# Pairing a minibinder with an FMN transferase

A single tryptophan stands out in this site on the FAD:protein FMN transferase of Amnimonas aquatica. It lies near an exposed β-strand, which is flanked by a helix and an arginine-bearing loop. A 63-residue minibinder was modelled against this surface and altered by successive swaps. All the structures and binding effects described here came from computation, and none from experiment.

Target sequence: MGEGAGVDDLAATLESLGVRDYLVGVAGSLRSLGRRPDGRTWQLAIEQPDGSGRPAQLLDLPAGGAISTSGSYRNYFEADGVRYSHTIDPSTGRPITHRGVSVTVVSPDPADVTLADAWATALNVLGPERGLALAEARGIAAYFIERTDDGFRSRHSSAFEPFLKH

Starting binder: MRIYIEANINGADVVVEATMDGESLRIEFEYEGASGRLLRARLDLVRRDDVLRVRASLEPVDR

The predicted pose of the binder on its target:
Amino acid sequence: MGEGAGVDDLAATLESLGVRDYLVGVAGSLRSLGRRPDGRTWQLAIEQPDGSGRPAQLLDLPAGGAISTSGSYRNYFEADGVRYSHTIDPSTGRPITHRGVSVTVVSPDPADVTLADAWATALNVLGPERGLALAEARGIAAYFIERTDDGFRSRHSSAFEPFLKH
Amino acid sequence: MRIYIEANINGADVVVEATMDGESLRIEFEYEGASGRLLRARLDLVRRDDVLRVRASLEPVDR
Repeated sequence: MGEGAGVDDLAATLESLGVRDYLVGVAGSLRSLGRRPDGRTWQLAIEQPDGSGRPAQLLDLPAGGAISTSGSYRNYFEADGVRYSHTIDPSTGRPITHRGVSVTVVSPDPADVTLADAWATALNVLGPERGLALAEARGIAAYFIERTDDGFRSRHSSAFEPFLKH
Repeated sequence: MRIYIEANINGADVVVEATMDGESLRIEFEYEGASGRLLRARLDLVRRDDVLRVRASLEPVDR
């Protein structure tokens, strides 16, 4: 997962060219600074995991920031009616068994994209129950999407509340 | 691997979306510099050891 470093390298490249207003992304990691040409802030969102292109949650990061999403919604197999992620739980050495689909970590500091990437990866491995508890304990702004019988649902840490945009 | 760049350069919106399937990708876009001269930015993205590196160059557009 070198995606955060790639985002940082893209951002640094743009800045070396004199560009100070941007939204850049590599895979699930994004970094933004400044404003759009019309003066509005960059529009940031967590996408629905269903491939529709619709947002699951809009984000309020008016001064820019860092966003990283780690997901396993396309890496699963099914046995005995239970869906398993292809992501390996390092504590057991076996595929993860939780119903988590993705975790998004945000920070209002654009320089935090690599840290957000690391947290999103770790929280995704833990799943929504253990991951949310850890995010709460550590003050990490994290947003979890998990599969349900009839679709998806979301939960987020307390630190994530200021970044919800309705 | 998805690469996304959206930038405000001298009041112009530059948007690049690309997918990197292999070890390298070249992204090019044109924009108007501060002097009004059209410039072409060339970004060479290379993935090595799970690290993405970016090199850039600018050149005037002669047409």

Below, labels such as W42, the tryptophan, always denote target residues, while binder residues are identified by position.

The binder's first strand paired with the target's, with backbone hydrogen bonds running from positions 2, 4, 6 and 8 to A27, G25, L23 and D21. Its fifth strand lay along the helix spanning G6 to L17. Each design was built from and compared with the reference, the best binder so far, initially the starting sequence.

## Design 1

The first swap was I to A at position 5, where isoleucine packed against V24. This variant was predicted to be a far weaker binder than the reference, and no reliable pose emerged. Alanine probably left a hollow in the hydrophobic packing beside the paired strands.

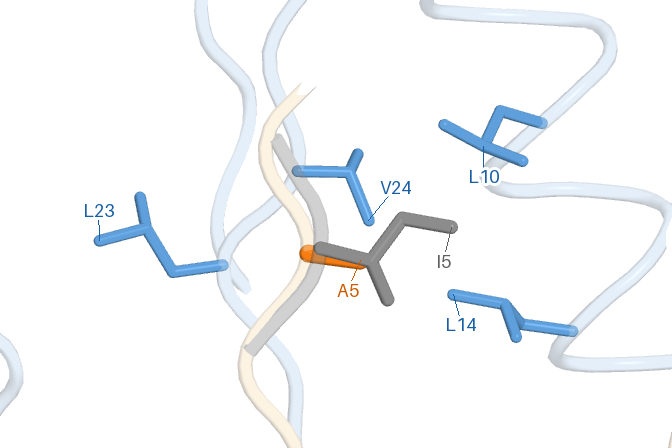
I to A at position 5 near L10, L14, L23 and V24, with the old side chain gray, the new one orange and target residues blue. Dashes in these pictures mark polar contacts in a single prediction; the text counts only contacts that most of the models share.

## Design 2

E to F at position 6 accompanied A to V at position 7. The glutamate formed a salt bridge with R36 and leaned on W42; the alanine only grazed V19, D21, Y22 and W42. With these swaps, predicted affinity fell. Phenylalanine packed on W42, F77 and Y84, and valine on L14, V19 and Y22. However, the salt bridge vanished, position 4 lost its packing on L23, and the aspartate at position 13 approached D80. Those costs may have outweighed the added packing.

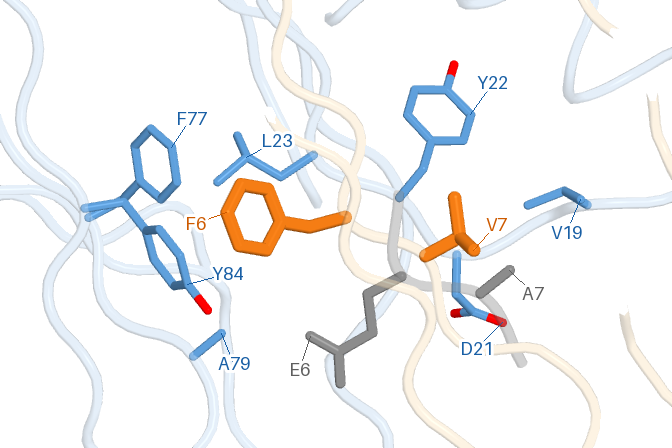
E to F at position 6 and A to V at position 7, with V19, Y22, F77 and Y84.

## Design 3

D to H at position 13 replaced an aspartate resting on P37. The mutation left computed affinity about unchanged, and the reference was retained. Histidine rested on the same proline, suggesting that this contact did not need a negative charge.

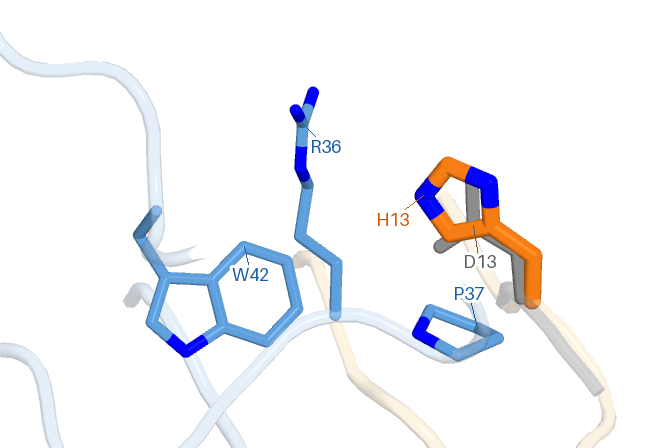
D to H at position 13, beside R36, P37 and W42.

## Design 4

This design combined A to Y at position 12, L to V at position 43 and L to K at position 52. The old residues, respectively, brushed P37, brushed L10 and T13, and packed on G6 and V26. Binding was expected to be much poorer, and the complex could not be modelled with confidence. Lysine on a nonpolar patch was a plausible cause, though no swap was tested alone.

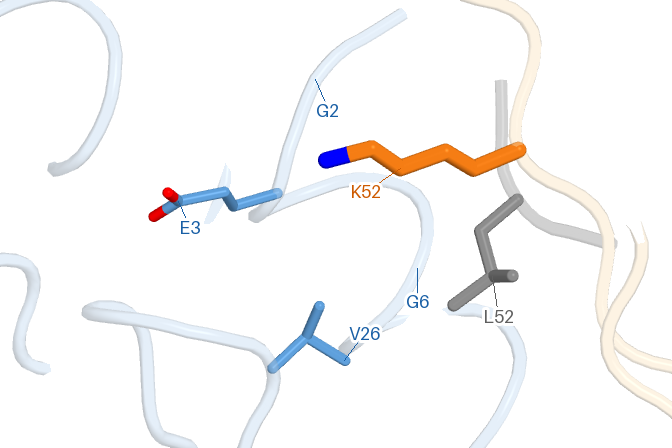
L to K at position 52, near G2, E3, G6 and V26.

## Design 5

I to F at position 5 came with A to Q at position 12, altering the contact with V24 and a slight touch on P37. The variant was a far weaker predicted binder, with no dependable pose. Together with design 1, this suggested that position 5 needed a particular size and shape, although the second swap clouded the inference.

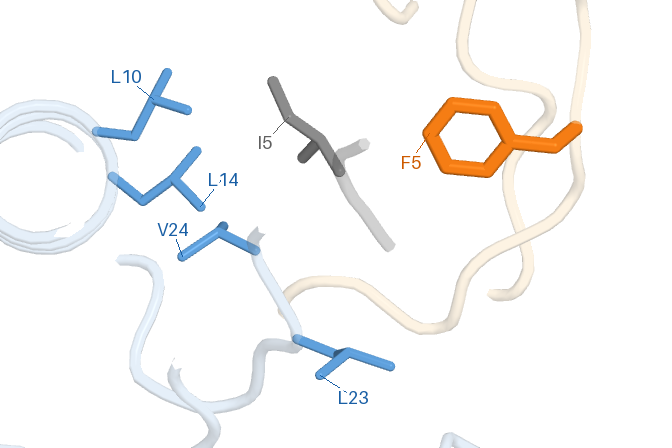
I to F at position 5, overlaid on the reference pose with L10, L14, L23 and V24.

## Design 6

Here I to F at position 5 joined N to S at position 8 and L to G at position 52. The isoleucine touched V24, and the leucine G6 and V26. The asparagine packed on D21, R36 and P37 and hydrogen-bonded to the backbones of R35 and R36. With these swaps, modelled affinity dropped steeply and no trustworthy pose remained. Serine may have been too short to reach the loop, and glycine offered no side chain for packing, but the effects could not be separated.

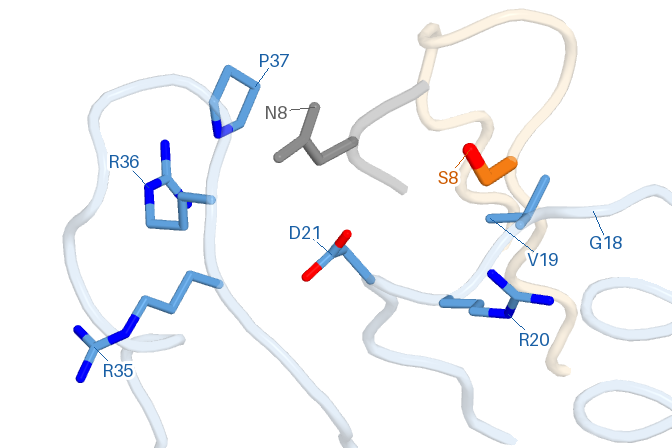
N to S at position 8, overlaid on the reference pose with D21, R35, R36 and P37.

## Design 7

The swaps were R to L at position 2, Y to A at position 4 and D to N at position 13. The old residues formed a salt bridge with E47, packed on L23 and rested on P37, respectively. These mutations compromised predicted affinity. Strand pairing and the P37 contact survived, and the tyrosine at position 31 gained a hydrogen bond to the L17 backbone. The loss of the salt bridge and the L23 packing probably mattered more.

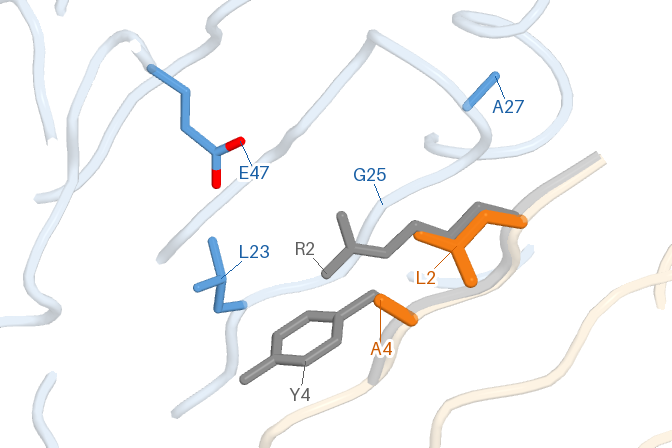
R to L at position 2 and Y to A at position 4, with L23, G25, A27 and E47.

## Design 8

V to S at position 54 replaced a valine that packed on D9, L10 and T13 and hydrogen-bonded to D9 through its backbone. Binding was predicted to be better, and this design became the reference. Both the serine's side chain and its backbone now hydrogen-bonded to D9 and T13. A small hydroxyl-bearing residue apparently suited this polar stretch of helix, offering partners that valine's methyl groups could not.

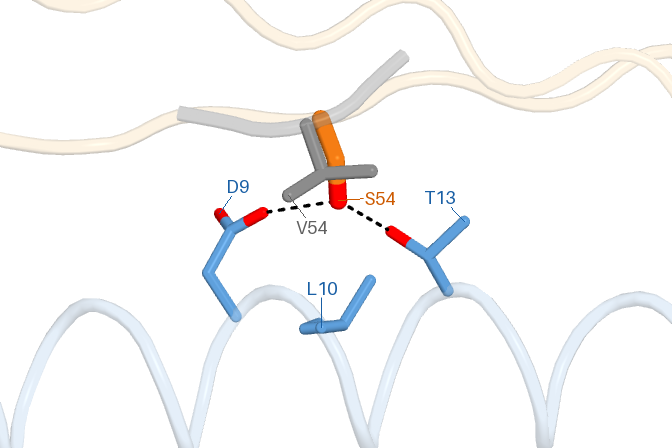
V to S at position 54, facing D9, L10 and T13.

## Design 9

A to L at position 7 was combined with D to H at position 13 and S to D at position 35. The alanine skimmed V19, D21, Y22 and W42, the aspartate lay on P37, and the serine had no lasting contact. This variant was a stronger predicted binder, and all three swaps entered the reference. Leucine packed on L14, V19 and Y22, and the leucine at position 43 now met L14. Histidine stayed on P37, while position 35 remained free. Filling the hydrophobic pocket was the likeliest explanation, though that swap was not isolated.

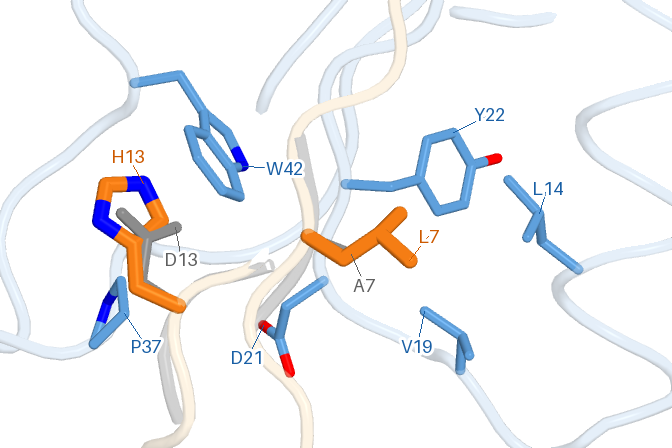
A to L at position 7 and D to H at position 13, with L14, V19, Y22 and P37.

## Design 10

This design made Y to R at position 4, E to Q at position 6 and D to P at position 62. Tyrosine packed on L23 and glutamate on W42, while the aspartate had no stable partner. With these swaps, computed affinity stayed about level, so none was kept. The new arginine traded L23 for L30, the A27 backbone and a salt bridge with E47, which position 2 also regained. Glutamine kept W42, and proline made no steady contact. Gains and losses may have cancelled.

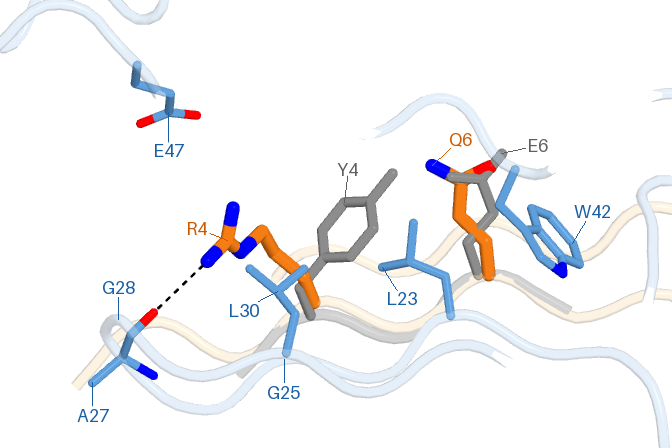
Y to R at position 4 and E to Q at position 6, with L23, L30, W42 and E47.

## Design 11

A to N at position 56 replaced an alanine packed against L17. The mutation reduced predicted affinity. Asparagine touched both T13 and L17, and position 5 regained V24, but position 43 lost L14. The larger, polar amide perhaps fitted poorly against leucine and disturbed the neighbouring packing.

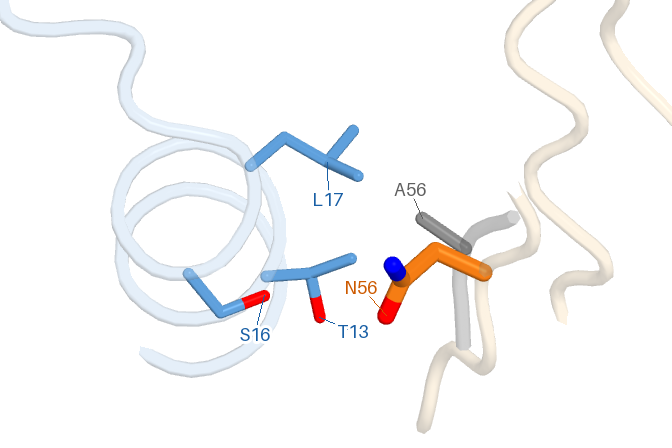
A to N at position 56, beside T13, S16 and L17.

## Design 12

L to E at position 7 came with D to L at position 50 and L to W at position 58. The first leucine packed on L14, V19 and Y22, the aspartate grazed M1 and G2, and the second leucine touched L17. Binding was expected to be far poorer. The binder adopted a different pose, in which none of the new residues held a steady contact. Burying glutamate in the hydrophobic pocket would have been costly, and the bulky tryptophan may also have contributed.

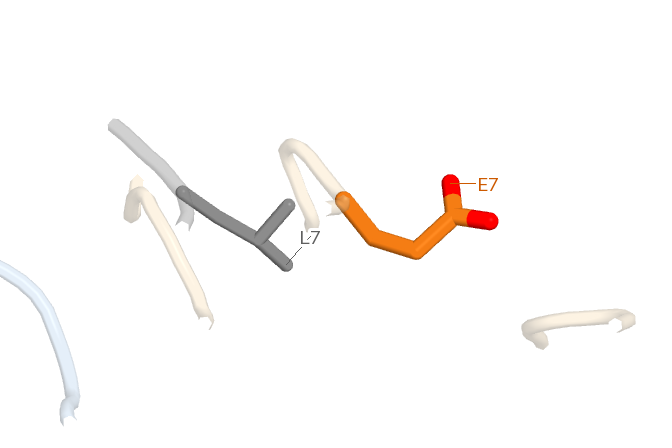
Close-up of L to E at position 7, with the two binders superimposed.

## Design 13

The swaps were E to V at position 6, G to V at position 11 and L to E at position 43. The old residues lay on W42, brushed P37 and packed on L14, respectively. The variant was predicted to be a much weaker binder and had no convincing pose. A charge beside L14, or a branched residue replacing a flexible loop glycine, could have been responsible.

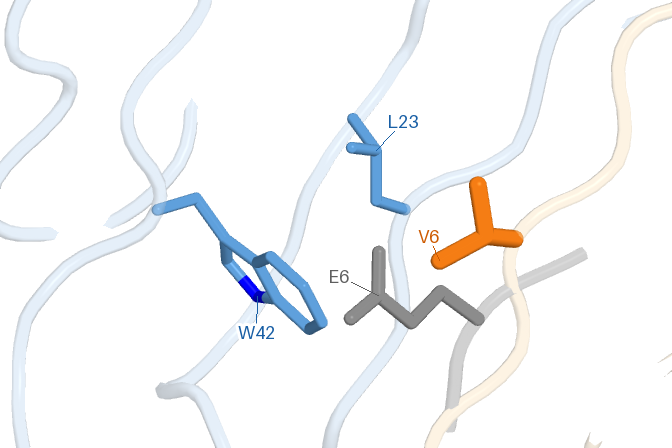
E to V at position 6, next to L23 and W42.

## Design 14

S to K at position 57 changed a residue with no persistent target contact. With this swap, modelled affinity stayed roughly where it was, and the reference stood. Lysine found no partner either, probably because this position faced away from the helix that its neighbours touched.

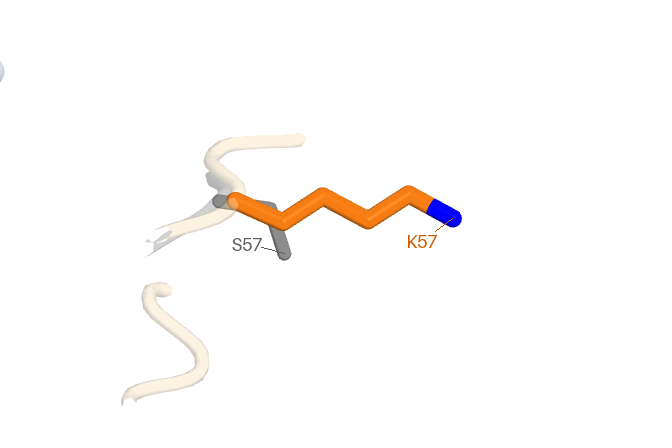
Close-up of S to K at position 57.

## Design 15

Y to R at position 4 and E to Q at position 6 returned as a pair, replacing the residues on L23 and W42. The mutations left predicted affinity essentially intact and were not adopted. Arginine moved to L30, glutamine stayed on W42, and position 2 regained its salt bridge with E47. The resemblance to design 10 suggested that the proline there had mattered little.

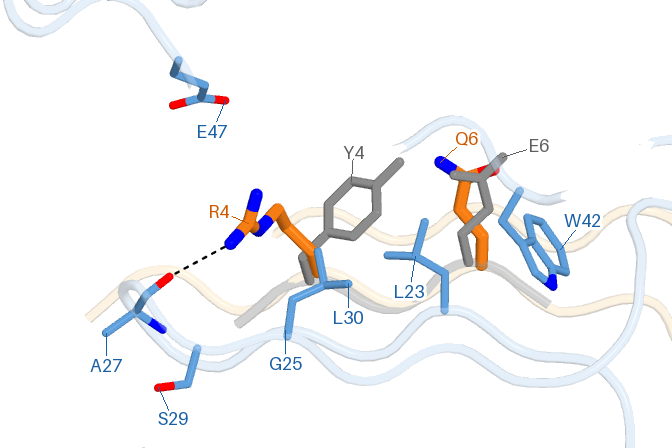
Y to R at position 4 and E to Q at position 6, with L23, A27, L30 and W42.

## Design 16

Y to R at position 4 was next paired with A to Q at position 12. Tyrosine lay on L23, and alanine just reached P37. Binding was predicted to improve, and this became the reference. Arginine kept the L23 packing, presumably through its long aliphatic stem, and position 2 recovered its salt bridge with E47. Glutamine still only brushed P37. The contacts did not clearly explain the gain, and neither swap could be credited alone.

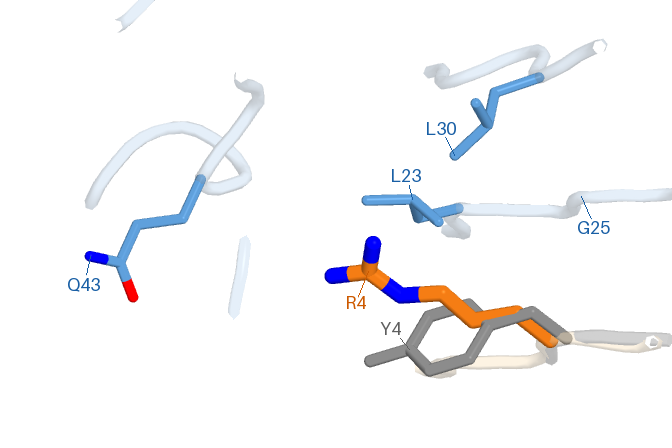
Y to R at position 4, among L23, G25, L30 and Q43.

## Design 17

H to W at position 13 enlarged the ring resting on P37. The variant was predicted to bind about as well as the reference and was not kept. Tryptophan added packing on R36 without evident benefit, which suggested a tolerant position at the rim of the interface.

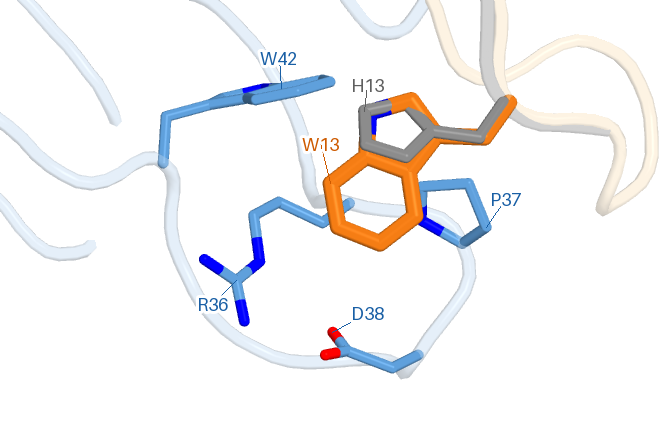
H to W at position 13, beside R36, P37, D38 and W42.

## Design 18

E to A at position 6 shortened the side chain lying on W42. With this swap, computed affinity held about steady, leaving the reference in place. Alanine still touched W42 and kept the backbone bond to L23, while the arginine at position 4 shifted from L23 to L30 and the A27 backbone. The glutamate's charge therefore seemed dispensable in this setting.

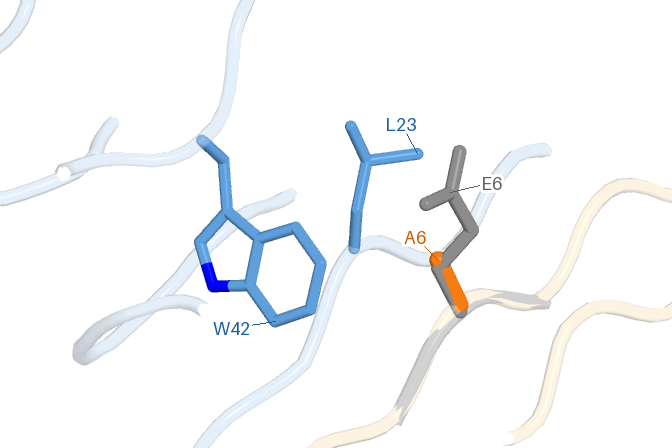
E to A at position 6, near L23 and W42.

## Design 19

E to R at position 6 accompanied L to P at position 7, replacing the residues on W42 and in the pocket formed by L14, V19 and Y22. These mutations severely compromised predicted affinity. The new arginine packed on L23 and W42, but proline hardly reached the pocket. Position 43 lost L14, although position 5 gained it, and position 8 lost W42. Proline, which lacks a backbone NH and fits strands poorly, was the likelier cause, though it was not tested alone.

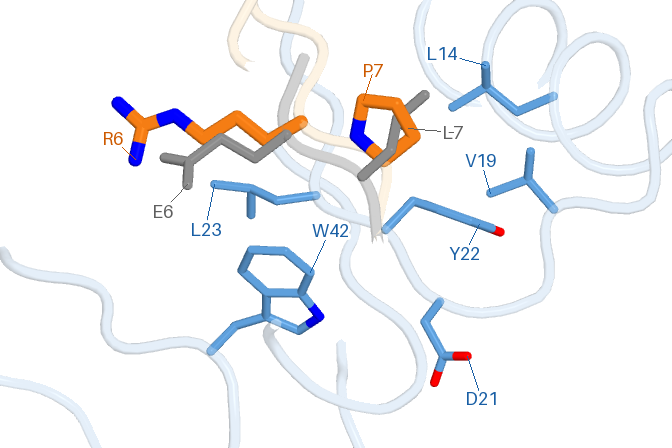
E to R at position 6 and L to P at position 7, with L14, V19, Y22, L23 and W42.

## The resulting binder

Design 16 was the best overall, with a confidently modelled interface and far better predicted binding than the start. It carried Y to R at position 4, A to L at 7, A to Q at 12, D to H at 13, S to D at 35 and V to S at 54.

Final binder: MRIRIELNINGQHVVVEATMDGESLRIEFEYEGADGRLLRARLDLVRRDDVLRSRASLEPVDR

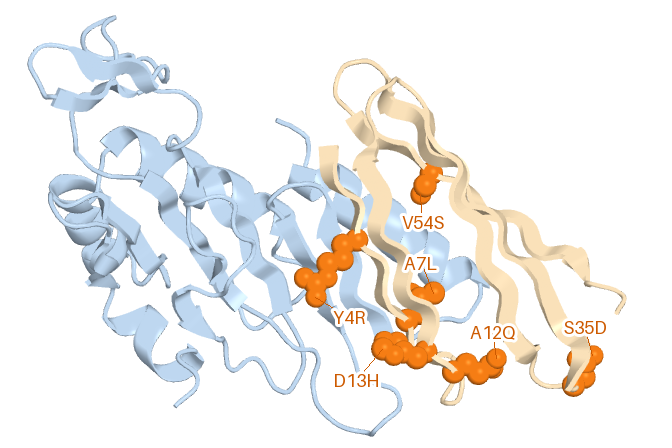
The final complex, with the target pale blue, the binder pale orange and the changed side chains as orange spheres.

## What the target wanted

The predictions favored an intact first strand paired with the target from D21 to A27. Along it, they favored isoleucine at position 5 and leucine at position 7 for hydrophobic packing, arginine at position 2 for E47, a long side chain at position 4 over L23, and asparagine at position 8 for the loop backbone. Against the helix, they favored leucines at positions 43, 52 and 58, alanine at 56, and serine at 54 to hydrogen-bond with D9 and T13. Many of these preferences rested on combined swaps and remained inferences.

Positions 13 and 57 appeared tolerant, and position 6 accepted glutamate, glutamine or alanine despite lying on W42. The predictions argued against resizing position 5, putting proline in the pairing strand, placing an amide at position 56, or introducing charge at the nonpolar contacts of positions 7, 43 and 52.